# Shaping a nanobody against the phosphoesterase HXTX

The surface covered in this study of phosphoesterase HXTX, from Haloferacales, comprised two stretches of β-strand, the loops beside them and parts of nearby helices. The binder was a 126-residue nanobody. Every structure and every verdict on binding came from calculation, with no laboratory measurement behind it.

Target sequence: MRNTTLFFRSPESVSVYSLNVPVPGGVRRLASELHPRLTAFDTVRDRHTLVAKRLGDDSLDRHRERLRLPLRDVSPFEARVTEIDFFERPTKGSAPVVYLVVESPGLFALHDRLCEEFGSIDGLEGDDYVPHVTLARGGTLEDAEALAALDIDPVTWTVSTLDLWNGKFRESAATLRLR

Starting nanobody: QVQLVESGGGLVQAGDSLRLSCAASGRTYSAYIIGWFRQALGKEREFVAVINWMRGLTYYTDSVKGRFTISRDNAKNTVYLQMNSLKPEDTAVYYCARGEPNLWSNADDPENYEYWGQGTQVTVSS

In silico complex, binder last:
């Protein structure tokens, strides 16, 4: 009973998926260096994600098939972490949300293309989309402002793969290479 | 602390052009929206135009679409409102404001903006 119900997921089973940009070692090291300053917040991330598009509920195989055409002509693109900021009024979850700002025209273009195929979530996607790497959430505005005032060295990288991320199990179910 | 300073207002004749500037100081970042609002004497503040800094997306109220253009200059951390074919009904104090980028779909609501400039008067005579 327990193994069949809790641990087995077939490609046809429904789960919540997103398409994520892999967070490179340079960004993870930056987040690790900031960690001592994040301990004042209610929740501190130790697994960092960069969501390109939320895909919703479907099977892994259906998502892989639907991604073929939108991704066919997408070439590797640059992304850059430039500064720390925060959302005072996040669309969901506890506030404030302290994050690393991501600059990437290519990521915006990818996101818009995927919204044409998968639709967009009001307040999170489409024209509301803000690419970011969450560091921590919940706490005081004073602590968030102190983090945002820190200068960081920018980290630049090339996005050449994407992860098809299973939100229920918090793991990559597939890696997709850009051409 | 973010501070916004508008400039470029003045008295002009109908049909003329003006360019307003909104210069930001203090902590600035590439992930915000800048909106222009205006308030005519005896009226409530109304939305004019908005730009998403990082994406470059723009949106305009219907009465100014085709006549006004919002733009940015990354090097100067400045947003411009180019106002062409001005009409007497464009007379107002113009304010710039800065808000969070995740509120784009409600960018016409002044309550979604945290930082405001002092305003600059635009007067269009017939």
């Amino acid at each position: 009973m327990r193994n069949t119900t809790l641990f087995f997921r077939s490609p046809e089973s429904v789960s919540v998926y997103s398409l994520n940009v892999p967070v490179p070692g340079g960004v993870r090291r930056l987040a690790s260096e900031l960690h001592p300053r994040l301990t004042a917040f209610d929740t501190v991330r130790d697994r960092h994600t960069l969501v390109a598009k939320r895909l919703g509920d479907d099977s892994l195989d259906r998502h892989r098939e639907r991604l073929r055409l939108p991704l066919r002509d997408v070439s590797p693109f640059e992304a850059r972490v430039t500064e720390i900021d925060f959302f005072e009024r996040p669309t969901k979850g506890s506030a404030p949300v302290v994050y690393l700002v991501v600059e990437s025209p290519g990521l915006f273009a990818l996101h818009d293309r995927l919204c044409e195929e998968f639709g967009s979530i009001d307040g999170l996607e489409g024209d509301d989309y803000v690419p970011h790497v969450t560091l921590a959430r919940g706490g005081t505005l004073e602590d968030a402002e102190a983090l945002a005032a820190l200068d960081i060295d920018p980290v630049t990288w090339t996005v050449s793969t994407l992860d098809l991320w299973n939100g229920k199990f918090r793991e990559s179910a597939a890696t997709l290479r850009l051409r | 602390q973010v501070q916004l300073v508008e400039s470029g207002g003045g008295l002009v004749q109908a049909g003329d052009s003006l360019r307003l500037s909104c210069a930001a100081s203090g902590r600035t970042y590439s992930a915000y929206i800048i909106g222009w609002f205006r308030q005519a004497l005896g009226k409530e503040r109304e939305f004019v135009a908005v730009i998403n800094w990082m994406r470059g997306l723009t949106y305009y109220t219907d009465s100014v679409k085709g006549r006004f253009t919002i733009s940015r200059d990354n090097a100067k951390n400045t947003v411009y409102l180019q106002m062409n074919s001005l009409k007497p009904e464009d007379t107002a104090v113009y304010y710039c404001a800065r808000g969070e980028p995740n509120l784009w779909s409600n960018a016409d609501d002044p309550e979604n903006y945290e930082y405001w400039g002092q305003g600059t008067q635009v007067t269009v005579s017939s």

Numbering runs sequentially along each chain, without an antibody numbering scheme. Substitutions always refer to the binder, and each variant was built on and compared with the reference, the best design up to that point.

## The target's strands and flanking helices

The first variant, A31T in CDR1, improved predicted binding and became the reference. The starting nanobody had no reliable placement on the target, whereas the new threonine hydrogen-bonded to target D85 and Y99 and rested against target V101. Threonine offers a hydroxyl beside a methyl group, which plausibly suited this partly polar, partly greasy spot.

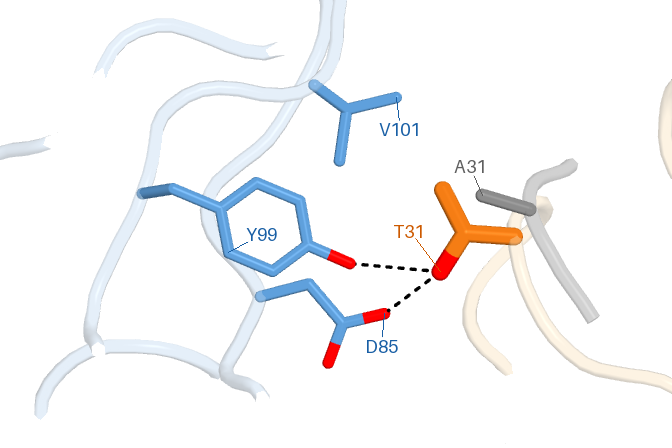
A31T beside target D85, Y99 and V101, with the old side chain in gray, the new one in orange and target residues in blue. Throughout, dashed lines are the polar contacts of just the one model drawn; the text follows the consensus of the predictions, so the two can differ.

R55K in CDR2 with N102T in CDR3 was predicted to destabilize the complex and was dropped. Binder R55 had lain against target F108, formed a salt bridge with D112 and hydrogen-bonded to the G126 backbone; binder N102 had contacted target F87 and the R89 backbone. The variant could not be placed reliably. Lysine keeps the charge but lacks arginine's flat, multi-donor tip, although either substitution could have been responsible.

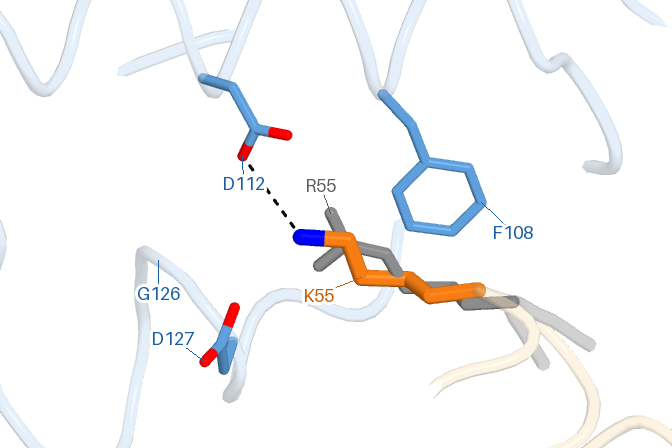
R55K with target F108, D112, G126 and D127.

Pairing R27H in CDR1 with W104R in CDR3 was expected to reduce affinity sharply, so the reference stayed. Binder R27 had touched target A149, while binder W104 had covered target D127 and made a backbone hydrogen bond to D128. No dependable pose remained, leaving it unclear which change mattered.

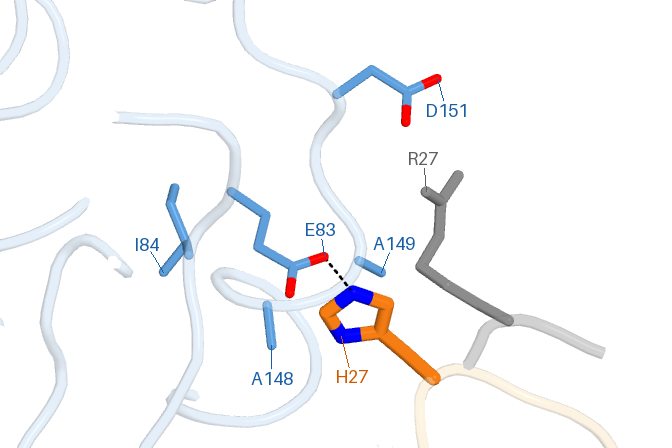
R27H with target E83, I84, A148, A149 and D151.

Y29W in CDR1 with L103E in CDR3 reduced predicted binding and was set aside. Binder Y29 had leaned on target D85 and A148, hydrogen-bonding to the latter's backbone, and binder L103 had only grazed target R89 and D128. The pose became uncertain. Tryptophan may have fitted poorly, or glutamate may have been repelled by target D128.

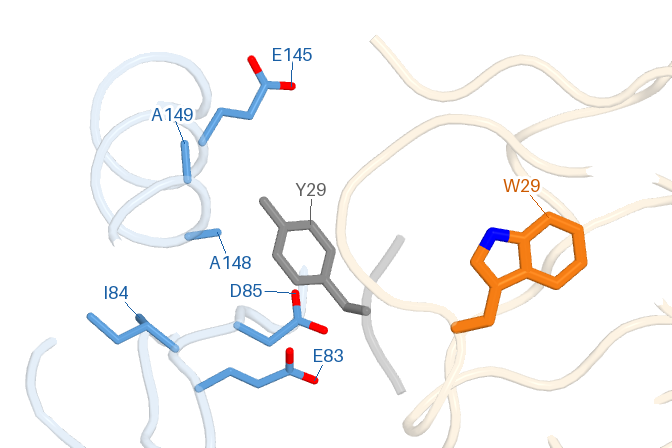
Y29W with target E83, I84, D85, E145, A148 and A149.

## CDR3 and the target loop around D127

W104F alone was predicted to stabilize the complex and was carried forward. Like tryptophan, phenylalanine lay against target D127 and made the backbone bond to D128. Binder R55 and N102 actually lost their hydrogen bonds to the target backbone, so the contacts did not explain the gain. Perhaps the smaller ring was easier to accommodate.

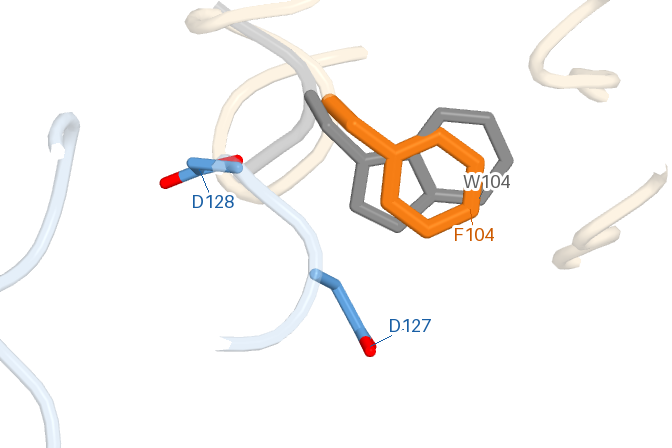
W104F with target D127 and D128.

Predicted binding fell with P101Y, which was not kept. Proline had rested on target V130, and tyrosine reached both V130 and F87. Binder T31 and N102 also gained packing, but binder E100 lost its contact with target F87. Proline's rigidity may have held CDR3 in a useful shape that the extra contacts could not replace.

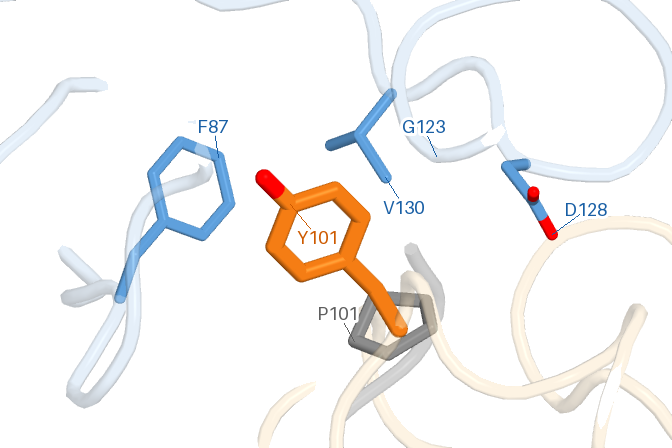
P101Y with target F87, G123, D128 and V130.

## CDR1 along the target strand around D85

With Y29L, predicted binding was essentially unchanged, and tyrosine was retained. Leucine gave up the contacts with target D85 and A148 and found no lasting partner. Binder S30 lost its backbone bond to target E83, while binder Y32 gained a hydrogen bond to D85. The tyrosine at position 29 thus appeared dispensable, possibly because a neighbor compensated.

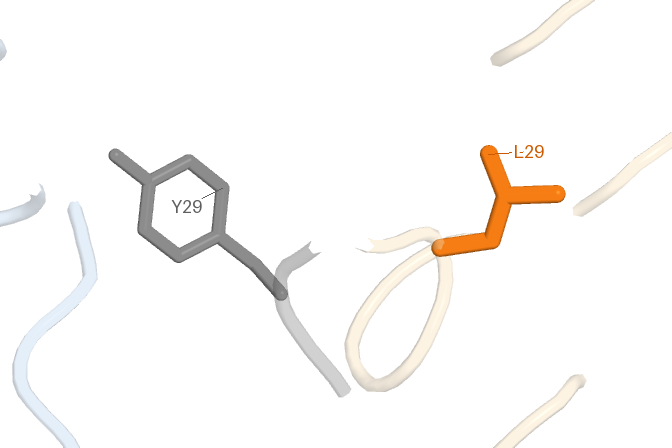
Y29L, with the old binder laid onto the new pose and no target residue near enough to draw.

T31P together with F104L was expected to hurt, and the reference stood. Proline still touched target V101 but, lacking a hydroxyl, lost the hydrogen bond to D85; binder S30 also lost one to target E83. Leucine preserved the contacts at position 104, and binder Y32, M54 and Y59 gained others. The lost CDR1 bonds were a plausible cause, though leucine could not be cleared.

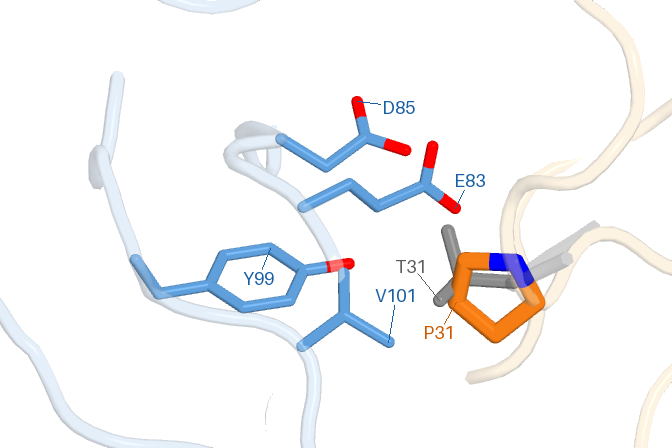
T31P with target E83, D85, Y99 and V101.

The combination Y29F, S30L, T31N and F104K greatly reduced predicted binding and was discarded. It removed the hydroxyls through which binder Y29, S30 and T31 could bond to the target around A148, E83 and D85, and replaced the ring on target D127 with a flexible cation. With no trustworthy pose, the blame could not be apportioned.

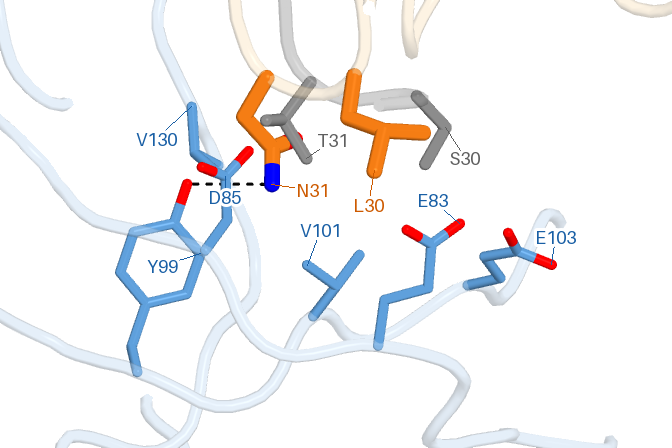
T31N and S30L with target E83, D85, Y99, V101, E103 and V130.

R27N, S30Y, P101S and N112W together were predicted to destabilize the complex severely and went no further. In the reference, binder R27 had paired with target D151, S30 with target E83, P101 with target V130 and N112 with target R89. Losing a charge and a rigid ring while adding bulky aromatics may have disturbed both loops, and no reliable placement emerged.

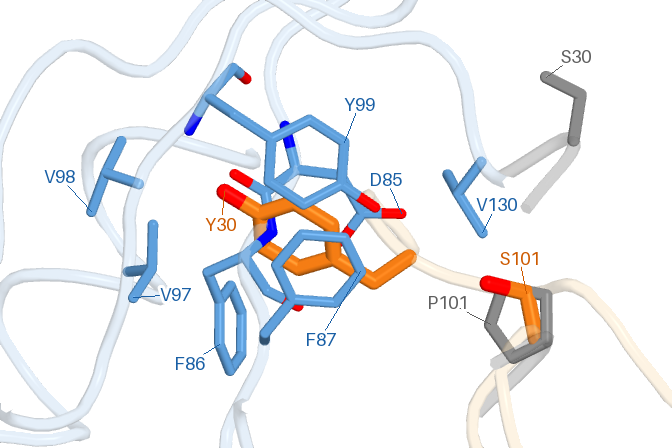
S30Y and P101S, laid onto the earlier design's pose, with target D85, F86, F87, V97, V98, Y99 and V130.

## Around the target's E88–R89 loop and adjoining strand

N102Q with E114D, both in CDR3, was expected to enhance affinity, making this the new reference. Asparagine had only brushed the target; glutamine, a methylene longer, lay against target F87 and hydrogen-bonded to the R89 backbone. Binder position 114 kept both its salt bridge to target R89 and its proximity to the like-charged E88, while binder R27 gained contact with target A149. Glutamine's reach was the likelier explanation, but it was not tested alone.

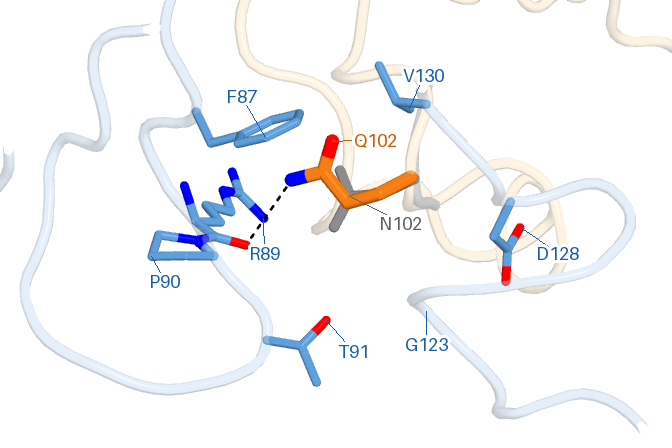
N102Q with target F87, R89, P90, T91, G123, D128 and V130.

Predicted binding dropped steeply with Y32K, F104L, E111R and Y113T, and none was kept. Lysine gained a salt bridge to target D85 and a bond to the F86 backbone. However, binder position 104 lost its backbone bond to target D128, position 111 lost its own to target R89, and binder E100 and Q102 shed contacts too. Position 113 remained marginal. Placing arginine near target R89 may have unsettled CDR3.

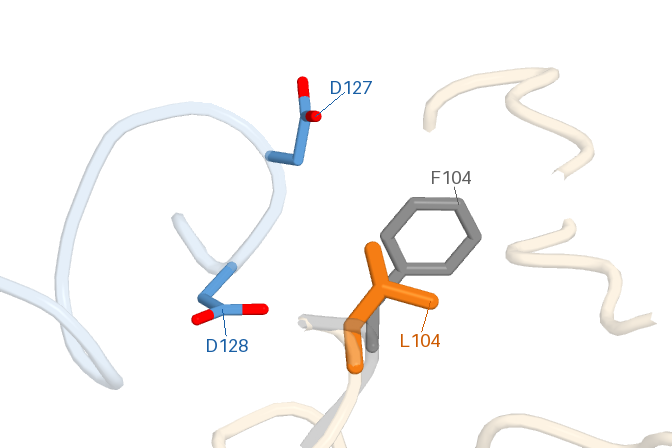
F104L with target D127 and D128.

Y29S, Y32F, E100P and L103G left predicted binding about level, so the reference did not change. Serine hydrogen-bonded to target D85, where tyrosine had packed, and binder R27 shifted from target A148 and A149 toward D85 and F86. Proline surrendered E100's contacts with target F87, E88 and R89 but also removed a negative charge near E88, and binder Q102 lost its hydrogen bond. Binder positions 32 and 103 contributed little before or after. Gains and losses may have cancelled.

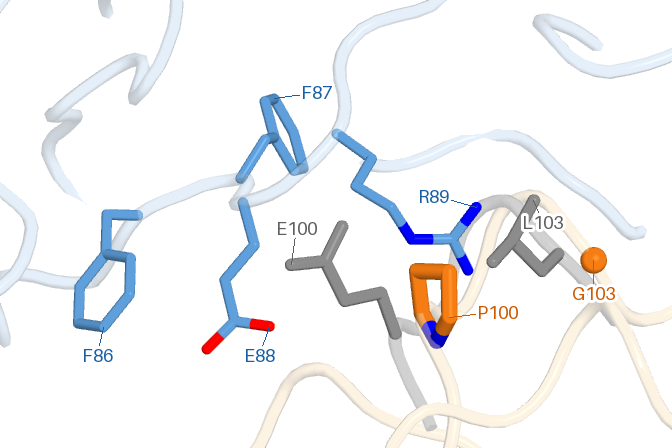
E100P and L103G with target F86, F87, E88 and R89.

Y29T with L103F improved predicted binding, and both entered the reference. Where tyrosine had simply leaned on target D85, threonine hydrogen-bonded to it and packed against both D85 and E83. Phenylalanine settled against target R89, which leucine had hardly reached; aromatic rings often pair well with arginine. Binder R27 again left the target helix, forming a salt bridge with D85 and touching F86. Either substitution, or both, could have supplied the gain.

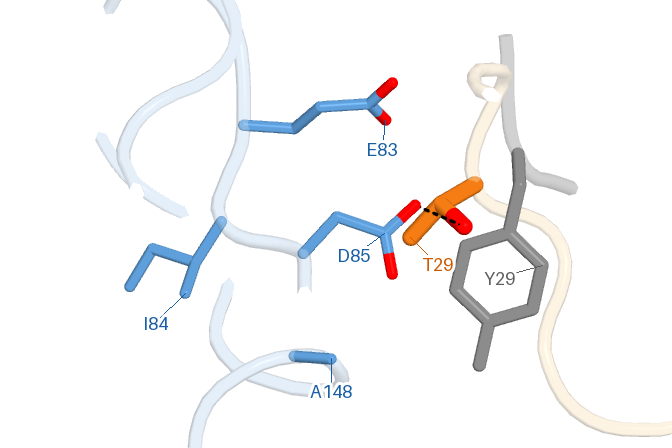
Y29T with target E83, I84, D85 and A148.

Y32F, D108P, E111D and D114E were jointly expected to help and were adopted. Binder positions 32 and 108 had no persistent target contact in either form, and position 111 kept its backbone bond to target R89. The restored E114 held the salt bridge to target R89 without sitting close to E88, and binder R55 regained its bond to the target G126 backbone. Less repulsion or a stiffer CDR3 may have contributed, but neither was isolated.

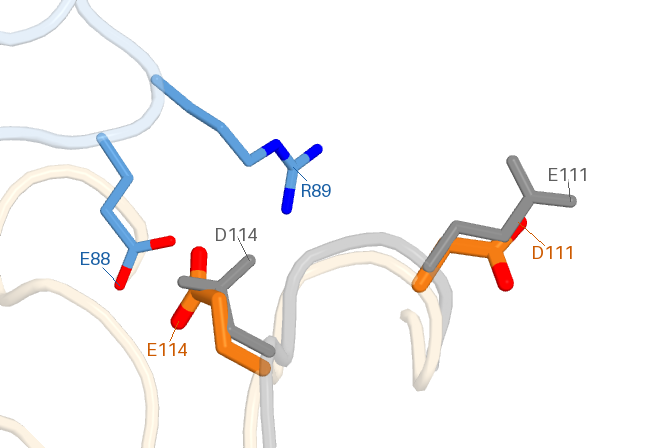
D114E and E111D with target E88 and R89.

## The target's acidic patches beneath the CDR loops

T29R, S30R and T31N, with L57F in CDR2, were expected to reduce affinity and were not retained. The arginines formed salt bridges with target D85 and E83, and position 57 stayed against target D127. Yet N31 made only a backbone bond to target D85, giving up Y99 and V101. Binder R27 lost target F86 and E88, and binder M54 lost target F108, despite some new CDR3 packing. Matching charges apparently did not make up for the altered fit.

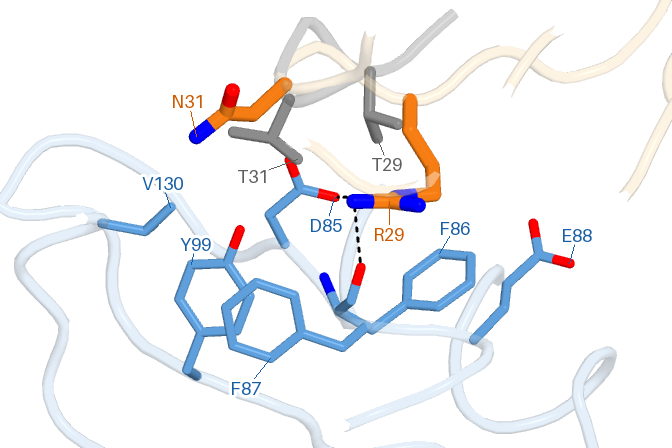
T29R and T31N, with the old binder laid onto the new pose, beside target D85, F86, F87, E88, Y99 and V130.

S30Y plus L57H caused a large fall in predicted binding, leaving the reference in place. Tyrosine kept the backbone bond to target E83 but lost serine's side-chain bond, and histidine scarcely met target D127, against which leucine had packed. Binder R27 and Y115 both lost their links to target E88, suggesting that the disturbance spread beyond the substituted sites.

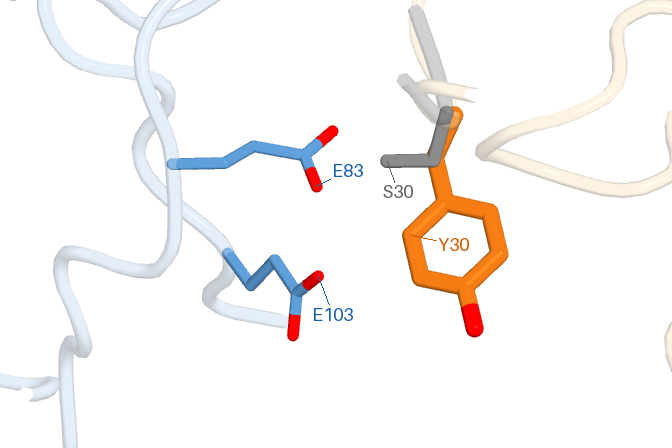
S30Y with target E83 and E103.

T29S, F32Y, E100P and Q102N were predicted to destabilize the complex strongly and were discarded. Serine kept the hydrogen bond to target D85 but lost threonine's packing, while position 32 still had no regular partner. P100 and N102 relinquished their hold on target F87–R89, and binder R27, E114 and Y115 lost bonds to E88 or R89. Because E100P had appeared in a neutral variant earlier, its cost probably depended on the accompanying residues.

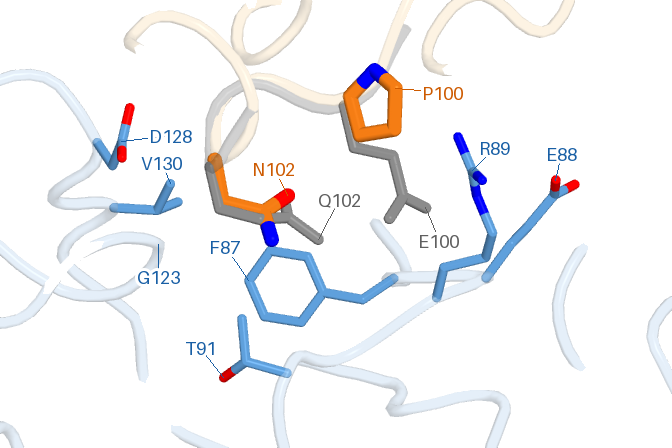
Q102N and E100P with target F87, E88, R89, T91, G123, D128 and V130.

## What this surface asks of a binder

The best design was the last reference, carrying Y29T, A31T, Y32F, N102Q, L103F, W104F, D108P and E111D. Its predicted binding was far better than that of the starting nanobody, and its interface was modelled with confidence.

Final nanobody: QVQLVESGGGLVQAGDSLRLSCAASGRTTSTFIIGWFRQALGKEREFVAVINWMRGLTYYTDSVKGRFTISRDNAKNTVYLQMNSLKPEDTAVYYCARGEPQFFSNAPDPDNYEYWGQGTQVTVSS

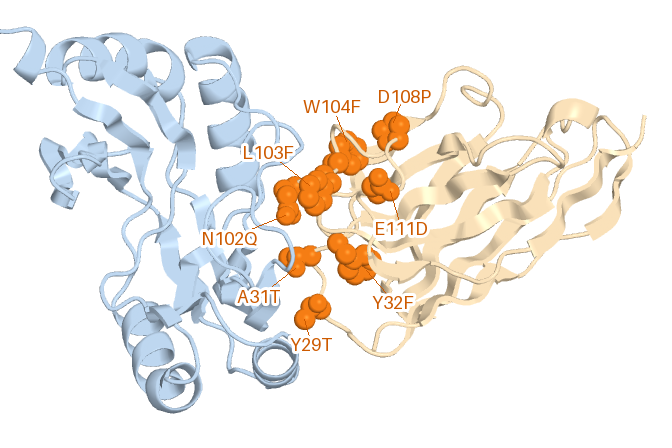
The final complex, with the target in pale blue, the binder in pale orange and side chains that differ from the start as orange spheres.

Along target E83–D85, the predictions favored small hydroxyl side chains: binder T29, S30 and T31, with the last also reaching target Y99 and V101. Binder R27 supplied positive charge to target D85 and E88. In CDR2, they favored keeping M54 and R55 against target F108, with the arginine also pairing with D112, and L57 against target D127.

In CDR3, the favored arrangement put rigid P101 on target V130, F104 on target D127 and S105 within hydrogen-bonding reach of target D128. Binder E100, Q102, F103, D111, E114 and Y115 surrounded target F87–R89, combining backbone hydrogen bonds, aromatic packing and an acidic partner for the arginine. Only A31T and W104F were shown to improve predicted binding on their own.

The predictions argued against tyrosine at binder position 101 and, less directly because those changes came in groups, against bulk at 30, loss of threonine at 31, and positive charge at 104 or 111. Above all, they favored preserving the fit of short polar side chains and backbone bonds over adding large residues or salt bridges at their expense.